The target is a BLUF domain-containing protein from a Rhodobiaceae bacterium. Its site is a largely hydrophobic surface formed by two helices and the glycine-rich loop between them.

Target sequence: MTRQERIVYQSHTTLLPDAEVIGSAIDDIVESARRNNERHGLTGALVFSDGMFMQVLEGPAPAVDMAMARIQEDKRHKDIRILRRETIDSRMFPDKPLAFVSAATIREAVMGSGKGFSMDICRLPPDIFAPLLRSLVVPAAMSASSAIKRSA

Starting sequence of the 69-residue minibinder: DRKEELPKIFFSYLRYEIKEVKNEKERKRLKKRANKLQDEVEKNPEKYSLAEVLEKMEEIKEEVEKQQQ

In silico complex, binder last:
Amino acid sequence: MTRQERIVYQSHTTLLPDAEVIGSAIDDIVESARRNNERHGLTGALVFSDGMFMQVLEGPAPAVDMAMARIQEDKRHKDIRILRRETIDSRMFPDKPLAFVSAATIREAVMGSGKGFSMDICRLPPDIFAPLLRSLVVPAAMSASSAIKRSA
Amino acid sequence: DRKEELPKIFFSYLRYEIKEVKNEKERKRLKKRANKLQDEVEKNPEKYSLAEVLEKMEEIKEEVEKQQQ
């Protein structure tokens, strides 16, 4: 069986702080990454906030290596740091070649119906960042144990 | 649903912030408050709305921020 891995990395954008430039570049990055990840059995999630990218990437170790090599050559960001790399038994983002999570979506989730709970998304440690993204993009019923219960 | 997982994640973040408090006595006090709140919420899930839990956690976080000023 091919070893499955999960990487969490962060980086800084090299793009000018212009909303149209950044928005267009993010759309291109997300669509390109989504297609590549689907072809190679990779899954994950990506956040962009305050000039920083942070991503969880999962899949077969060779595919993760290839994706990270491509990511390191992408000139739309710099200062890439791998915050976590680990062998895994299961995916956090099954059936999600890439889920893009906006900073606004995260702020909405932490607001509740009142003052909310403040946090700095791209400074979160990997043990908090990855489960947070999973809770926002993966329905609880999509877990292996929960999928059977939904038919009831 | 996925929102039921959020309080556990937020408590983990709150404890991560508390670890940065330099004053040892205050760090221990705030950690105990966070743990006690989490225990209460988890043992009584129908008593607390997400908004109420978030508000209580933010109160603790505001005390953490005062320790850093």

Residues numbered above 100 here are the target's, and the rest are the binder's. Initially, binder helix 1 lays Ile9, Phe10 and Tyr13 across target residues including Val110, Phe117, Ile128 and Leu132, while helix 3 meets the loop around Phe117. All structures and binding changes come from computation on predicted interfaces, not from measurement.

## Design 1

With Ile9→Val/Glu58→Tyr applied to the binder, predicted binding goes down. Ile9 rests on target Pro131 and Leu132, while Glu58 touches Phe117 and hydrogen-bonds to Ser118. The variant cannot be placed reliably, so poorer packing and lost hydrogen bonds are only possible causes. The starting design remains the running best.

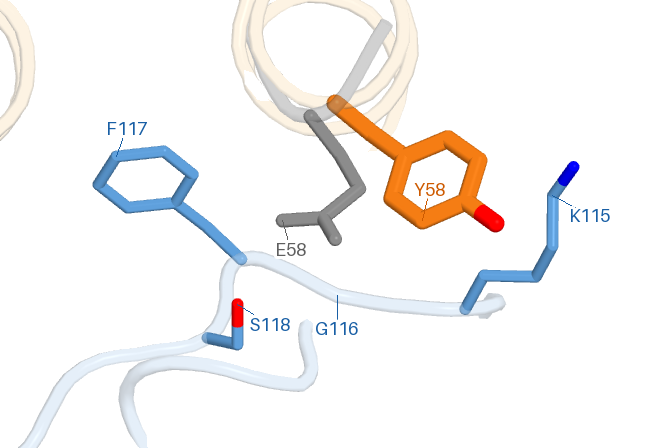
Glu58→Tyr overlaid on the earlier pose near target Phe117 and Ser118, with the old side chain gray, the new one orange and target residues blue. The close-ups each come from a single predicted structure, whose polar contacts are dashed; the description keeps to bonds found in a majority of the models.

## Design 2

Against the running best, Tyr13→Asn/Glu55→Arg is predicted to bind more weakly. Tyr13 lies among target Phe117, Met119, Leu124 and Ile128, whereas Glu55 only grazes Lys115. The new pose is uncertain, but small, polar asparagine seems a poor substitute for a ring in such hydrophobic surroundings.

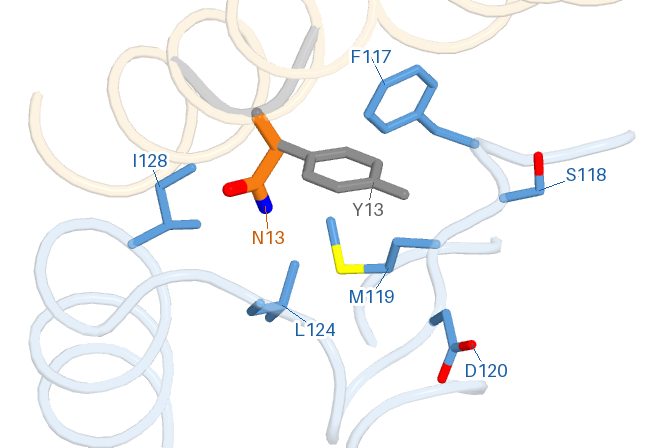
Tyr13→Asn overlaid on the earlier pose, with target Phe117, Met119, Leu124 and Ile128.

## Design 3

For Arg2→Glu/Leu6→Ala/Glu58→Lys, computed affinity decreases. Arg2 hydrogen-bonds to the target backbone at Ser135 and Leu136, Leu6 makes light contact nearby, and Glu58 bonds to Ser118. Both charge reversals swap hydrogen-bond donors and acceptors, which may disrupt these links, though no dependable pose confirms it.

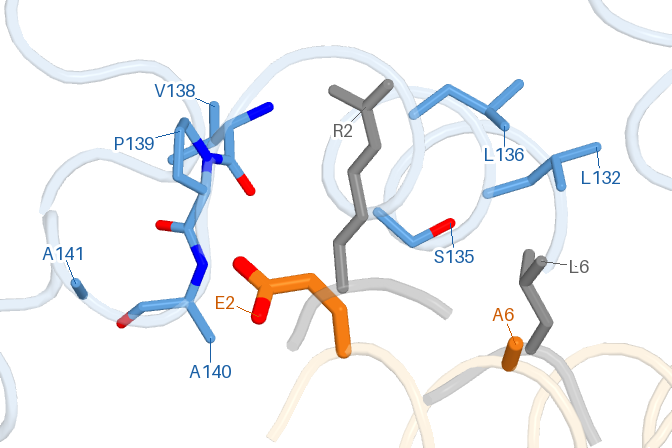
Arg2→Glu/Leu6→Ala overlaid on the earlier pose, with target Leu132, Ser135 and Leu136.

## Design 4

The Leu54→Lys/Glu65→Gln variant is predicted to bind better and becomes the running best. In helix 3, Lys54 keeps leucine's contacts with target Val110, Gly116 and Phe117 and adds hydrogen bonds to the backbone of Ala109 and Val110. Lysine plausibly suits this spot because its hydrocarbon stem packs while its amine reaches carbonyls at a helix end. Residue 65 makes no lasting contact in either form, and Ala51 leaves target Ser113.

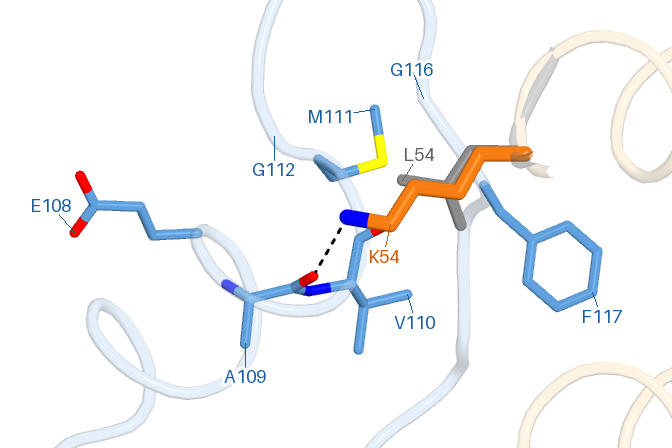
Leu54→Lys beside target Ala109, Val110, Gly116 and Phe117.

## Design 5

Judged against the running best, the modelled hold of Tyr13→Phe/Glu58→Val is far looser. Phenylalanine keeps the ring that faces target Met119 and Leu124 but lacks the hydroxyl, and valine removes the carboxylate beside the target loop. Either polar group could matter, and the variant's placement is too uncertain to say which.

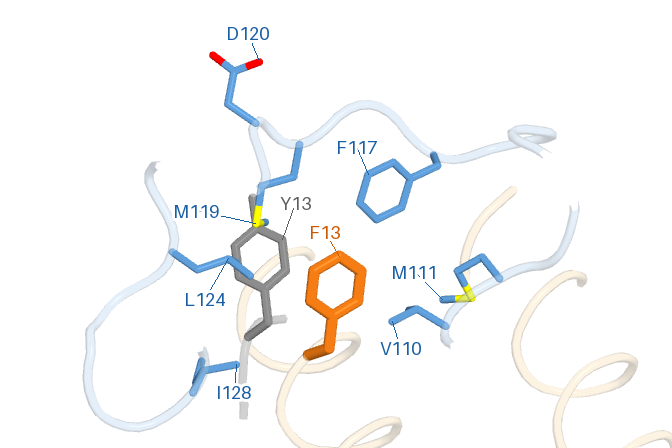
Tyr13→Phe among target Phe117, Met119, Leu124 and Ile128.

## Design 6

Glu5→Gly/Met57→Phe is flagged for a large predicted loss of affinity. Glu5 forms a salt bridge with target Arg134, and Met57 leans on Phe117. No trustworthy pose emerges, but glycine cannot keep the bridge and may loosen helix 1, while a rigid ring may fit less readily than flexible methionine.

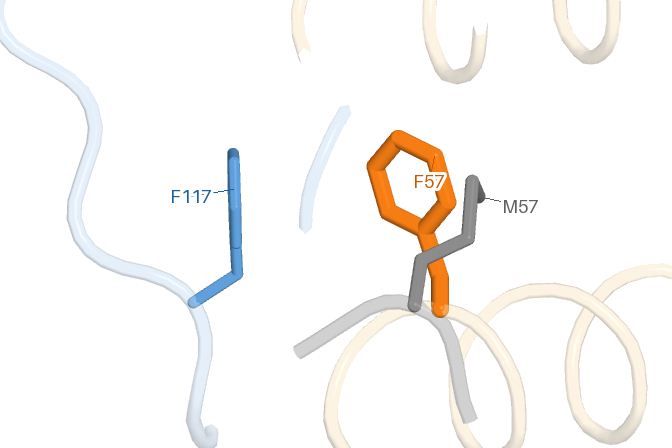
Met57→Phe next to target Phe117.

## Design 7

If Lys3→Arg/Ser12→Asp/Glu62→Val is applied, binding is expected to go up, and all three mutations carry forward. Where Lys3 has no stable partner, Arg3 forms a salt bridge with target Glu108, a backbone hydrogen bond with Ser135 and a contact with Leu136. Neighbouring Asp1 and Arg2 also gain contacts. Residue 12 still only brushes Ile128 and residue 62 stays unengaged, so a better-anchored N-terminus is the likeliest explanation.

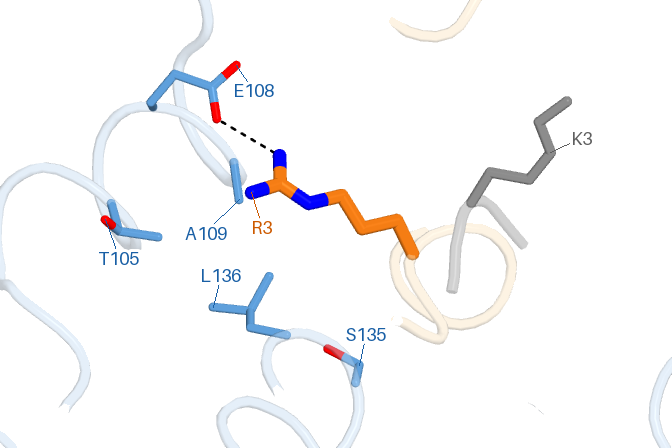
Lys3→Arg with target Glu108, Ser135 and Leu136, the old binder overlaid on the new pose.

## Design 8

Glu55→Asp/Lys61→Ile is predicted to bind far more tightly than the running best and replaces it. Glu55 has no regular partner, but the shorter Asp55 hydrogen-bonds to both the backbone and side chain of target Ser113. Ile61 gives up lysine's hydrogen bonds to Ser118 and stays against Phe117, a natural neighbour for a hydrocarbon. Lys54 also gains a bond to the Glu108 backbone, although Phe10 leaves Phe117 and Met119. Either mutation, or both, may account for the gain.

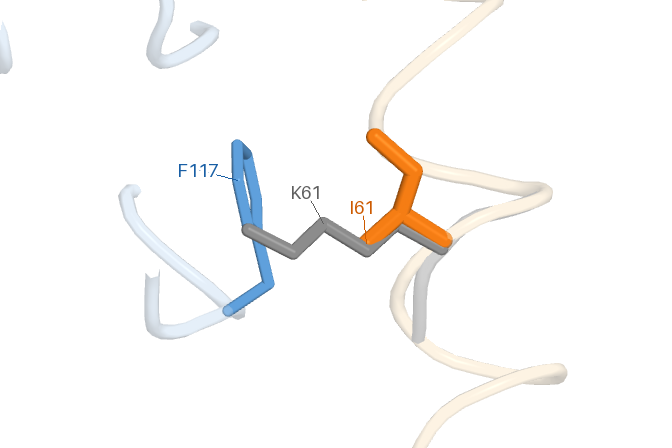
Lys61→Ile with target Phe117, the old binder overlaid on the new pose.

## Design 9

With Asp1→Gly/Glu5→Tyr, computed affinity falls sharply. Gly1 loses a faint contact with target Ala140, and Tyr5 trades the Arg134 salt bridge for contacts with Ala147, Lys149 and Arg150 in the target's tail. The pose shifts, and Arg2 comes off Arg134 and Ser135. The tail apparently cannot compensate for these anchors.

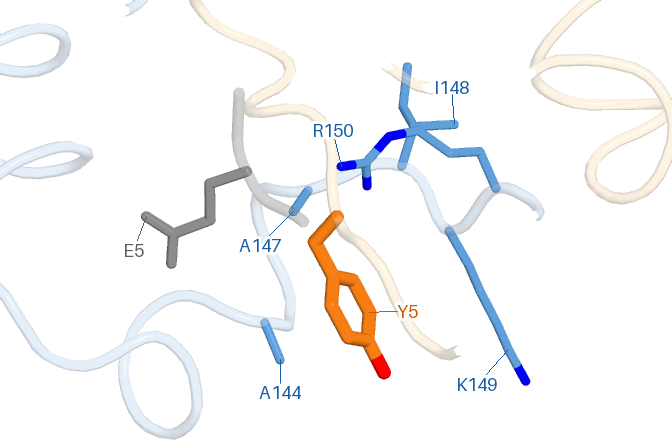
Glu5→Tyr with target Ala147, Lys149 and Arg150, the old binder overlaid on the new pose.

## Design 10

The Ile9→Val/Ala51→Arg variant is predicted to bind much worse. Valine still meets target Pro131 and Leu132, though with one carbon fewer, and Arg51 skims Gly112 and Ser113, where alanine has no regular contact. Neighbouring contacts are both gained and lost, leaving the size of the drop unexplained.

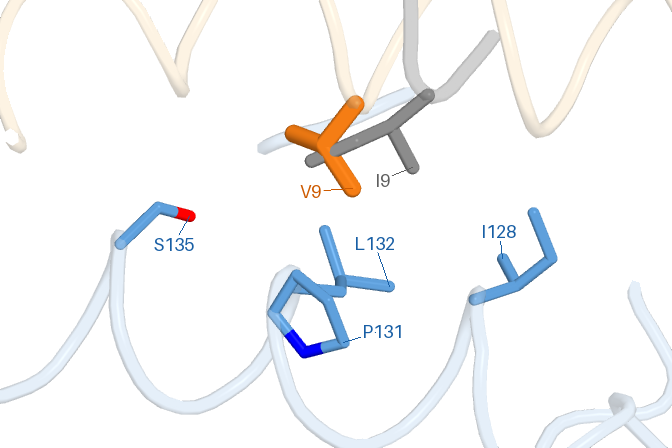
Ile9→Val facing target Pro131 and Leu132.

## Design 11

For Arg2→Tyr/Glu58→Arg, the modelled grip is much looser. In the running best, Glu58 nestles into the target loop and hydrogen-bonds to the backbone of Gly114, Lys115 and Gly116. Arg58 engages Met111 instead, and Asp55 loses its bond to the Ser113 backbone. The loop probably offers amide NH groups, which suit a carboxylate but not arginine. Tyr2 keeps most of arginine's packing but misses Ala140.

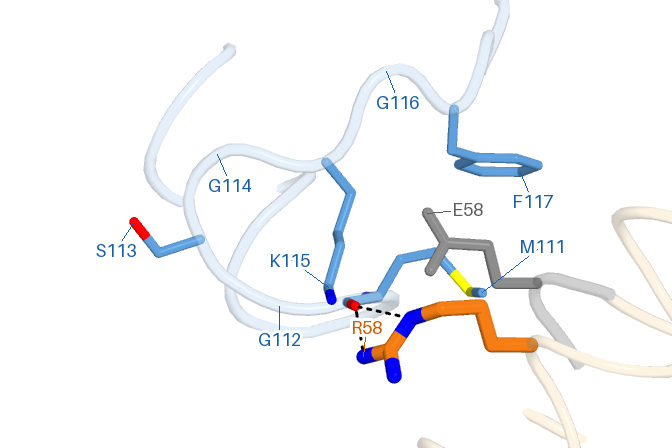
Glu58→Arg at the target loop from Met111 to Phe117.

## Design 12

The prediction for Arg2→Ala/Leu6→Met signals a large affinity loss. Arg2 lies along target Arg134, Ser135, Val138 and Ala140, and alanine holds none of them. Met6 touches Ser135 just as leucine does. This suggests that Arg2's packing is worth having despite the like charge of nearby Arg134.

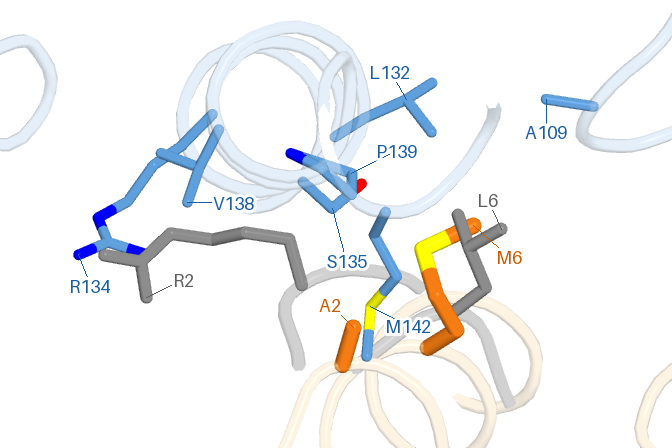
Arg2→Ala/Leu6→Met near target Arg134, Ser135 and Val138.

## Design 13

Applying Ile9→Val/Gln38→Lys lowers predicted binding. Residue 38, in helix 2, has no steady partner on the target before or after, and Val9 retains Pro131 and Leu132. The contacts offer no clear cause, though isoleucine's extra carbon may fill this patch more snugly.

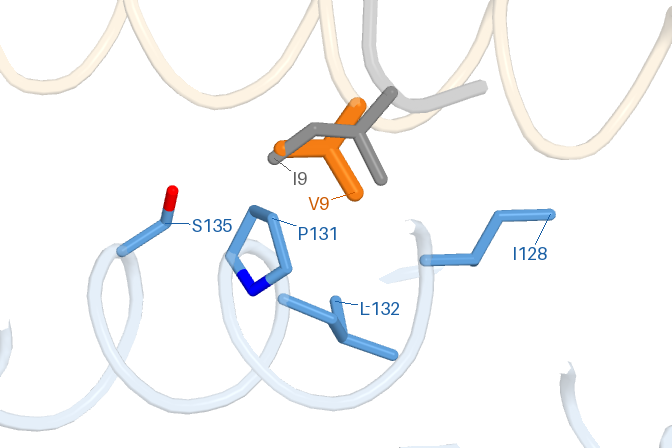
Ile9→Val with target Ile128, Pro131, Leu132 and Ser135.

## Design 14

Compared with the running best, Arg2→Tyr/Ile9→Val/Ala51→Arg is expected to bind far more weakly. Tyr2 replaces the like-charge encounter with a hydrogen bond to target Arg134 but no longer covers Ser135 or Ala140. Val9 keeps its partners, and Arg51 finds none. Those two mutations already fare badly in design 10, so tyrosine cannot be singled out.

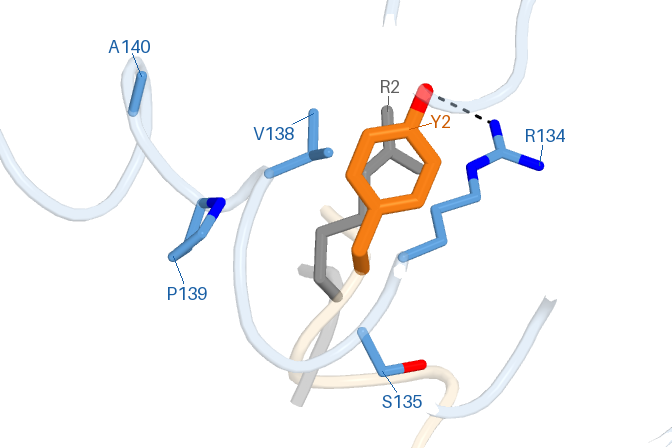
Arg2→Tyr beside target Arg134, Ser135, Val138 and Ala140.

## Design 15

For Tyr16→His/Glu58→Asp, modelled affinity drops steeply. Tyr16 spans target Pro125 and Ile128, while the smaller histidine reaches only Pro125. Asp58 keeps the charge but loses the backbone hydrogen bonds and touches only Gly116, which suggests that reach matters as well as charge.

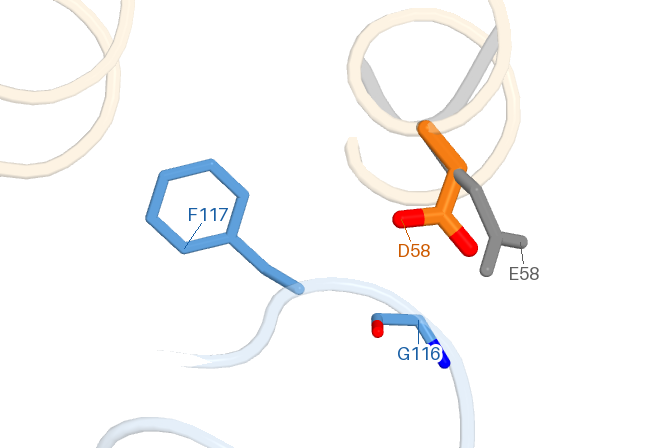
Glu58→Asp with target Gly116 and Phe117, the old binder overlaid on the new pose.

## Design 16

The Arg2→Asp/Lys54→Tyr variant is computed to bind far worse. Lys54 hydrogen-bonds to the backbone of target Glu108, Ala109 and Met111, an arrangement a tyrosine hydroxyl is unlikely to reproduce. Aspartate complements Arg134 in charge but lacks arginine's long packing surface. Both readings are tentative because the variant's pose is unresolved.

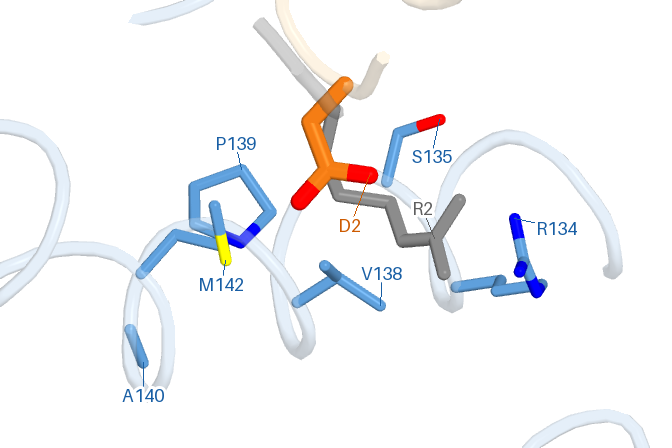
Arg2→Asp near target Arg134, Ser135 and Val138.

## Design 17

With Glu58→Thr/Gln65→Trp, the predicted hold is far weaker. In the running best, Gln65 now touches target Phe117 and hydrogen-bonds to the Ser118 backbone. The variant has no reliable placement, but tryptophan may be too bulky there, and threonine probably lacks the reach and charge for Glu58's bonds to the loop.

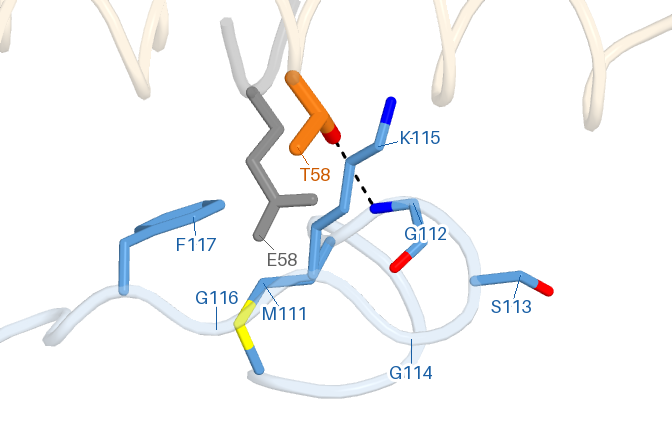
Glu58→Thr beside target Gly114, Lys115, Gly116 and Phe117.

## Design 18

Phe10→Tyr/Asp12→Tyr registers a large loss in computed affinity. Phe10 sits on target Val110, and Asp12 lies at the edge of Ile128. A hydroxyl could be costly in Phe10's nonpolar setting, or a ring at position 12 could crowd the rim, but the geometry is too uncertain to tell.

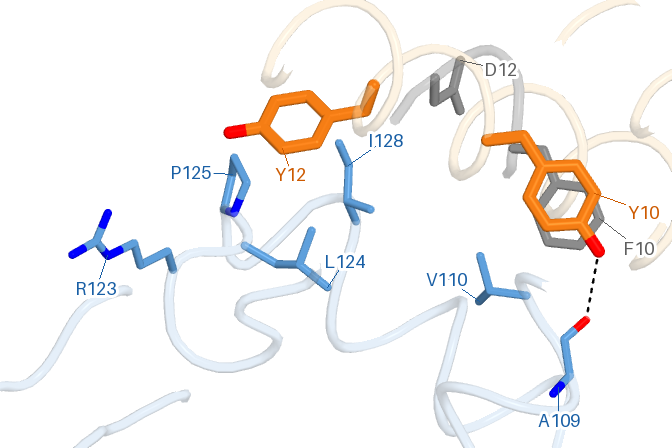
Phe10→Tyr/Asp12→Tyr with target Val110, Pro125 and Ile128.

## Design 19

If Ile9→Leu/Tyr16→Trp is applied, predicted binding goes far down. Trp16 adds target Arg123 and Leu124 to tyrosine's partners, but the differently branched Leu9 keeps Pro131 and loses Leu132. Arg2 also leaves Ala140, and Glu58 loses its bond to Gly114. Broader contact at one edge may come at the expense of fit elsewhere.

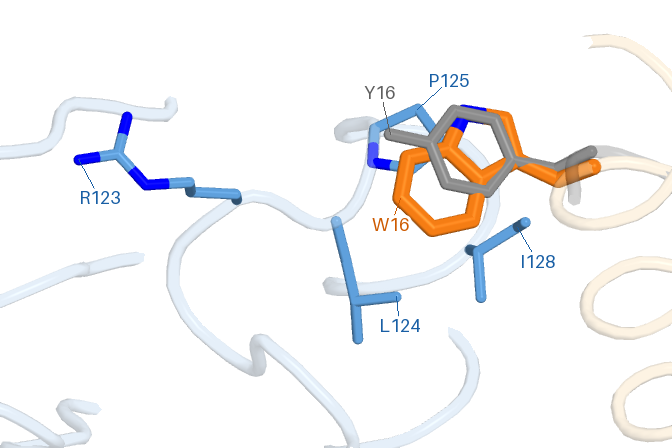
Tyr16→Trp against target Arg123, Leu124, Pro125 and Ile128.

## What the target wants

The overall best is design 8, predicted to bind far better than the start. It carries Lys3→Arg/Ser12→Asp/Leu54→Lys/Glu55→Asp/Lys61→Ile/Glu62→Val/Glu65→Gln.

Final sequence: DRREELPKIFFDYLRYEIKEVKNEKERKRLKKRANKLQDEVEKNPEKYSLAEVKDKMEEIIVEVQKQQQ

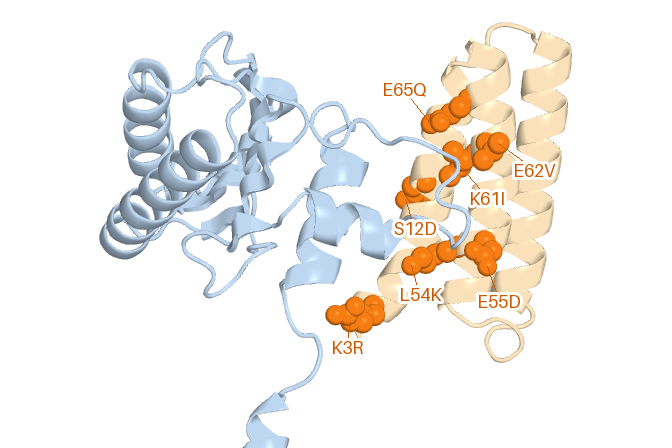
The final complex, with the target pale blue, the binder pale orange and side chains that differ from the start as orange spheres.

On binder helix 1, the predictions favor a closely fitted hydrophobic face: Ile9 on target Pro131 and Leu132, Phe10 on Val110, Tyr13 among Phe117, Met119, Leu124 and Ile128, and Tyr16 on Pro125 and Ile128. Near the N-terminus, they favor a long arginine at position 2 for packing and an acid at position 5 to pair with target Arg134.

On helix 3, they favor side chains that satisfy the target's exposed backbone. Lys54 supplies a donor at the helix end, Asp55 a short acceptor at Ser113, Glu58 a longer one at Gly114 to Gly116, and Gln65 an amide at Ser118. Nonpolar Ile61 and Val62 cover Phe117 and Gly116.

The predictions disfavor designs that replace Arg2, Glu5 or Glu58, reshape Ile9, or alter the aromatic residues of helix 1, even conservatively. Because the mutations always come in combination, these preferences are inferences, and the best supported are those that recur, at positions 2, 9 and 58.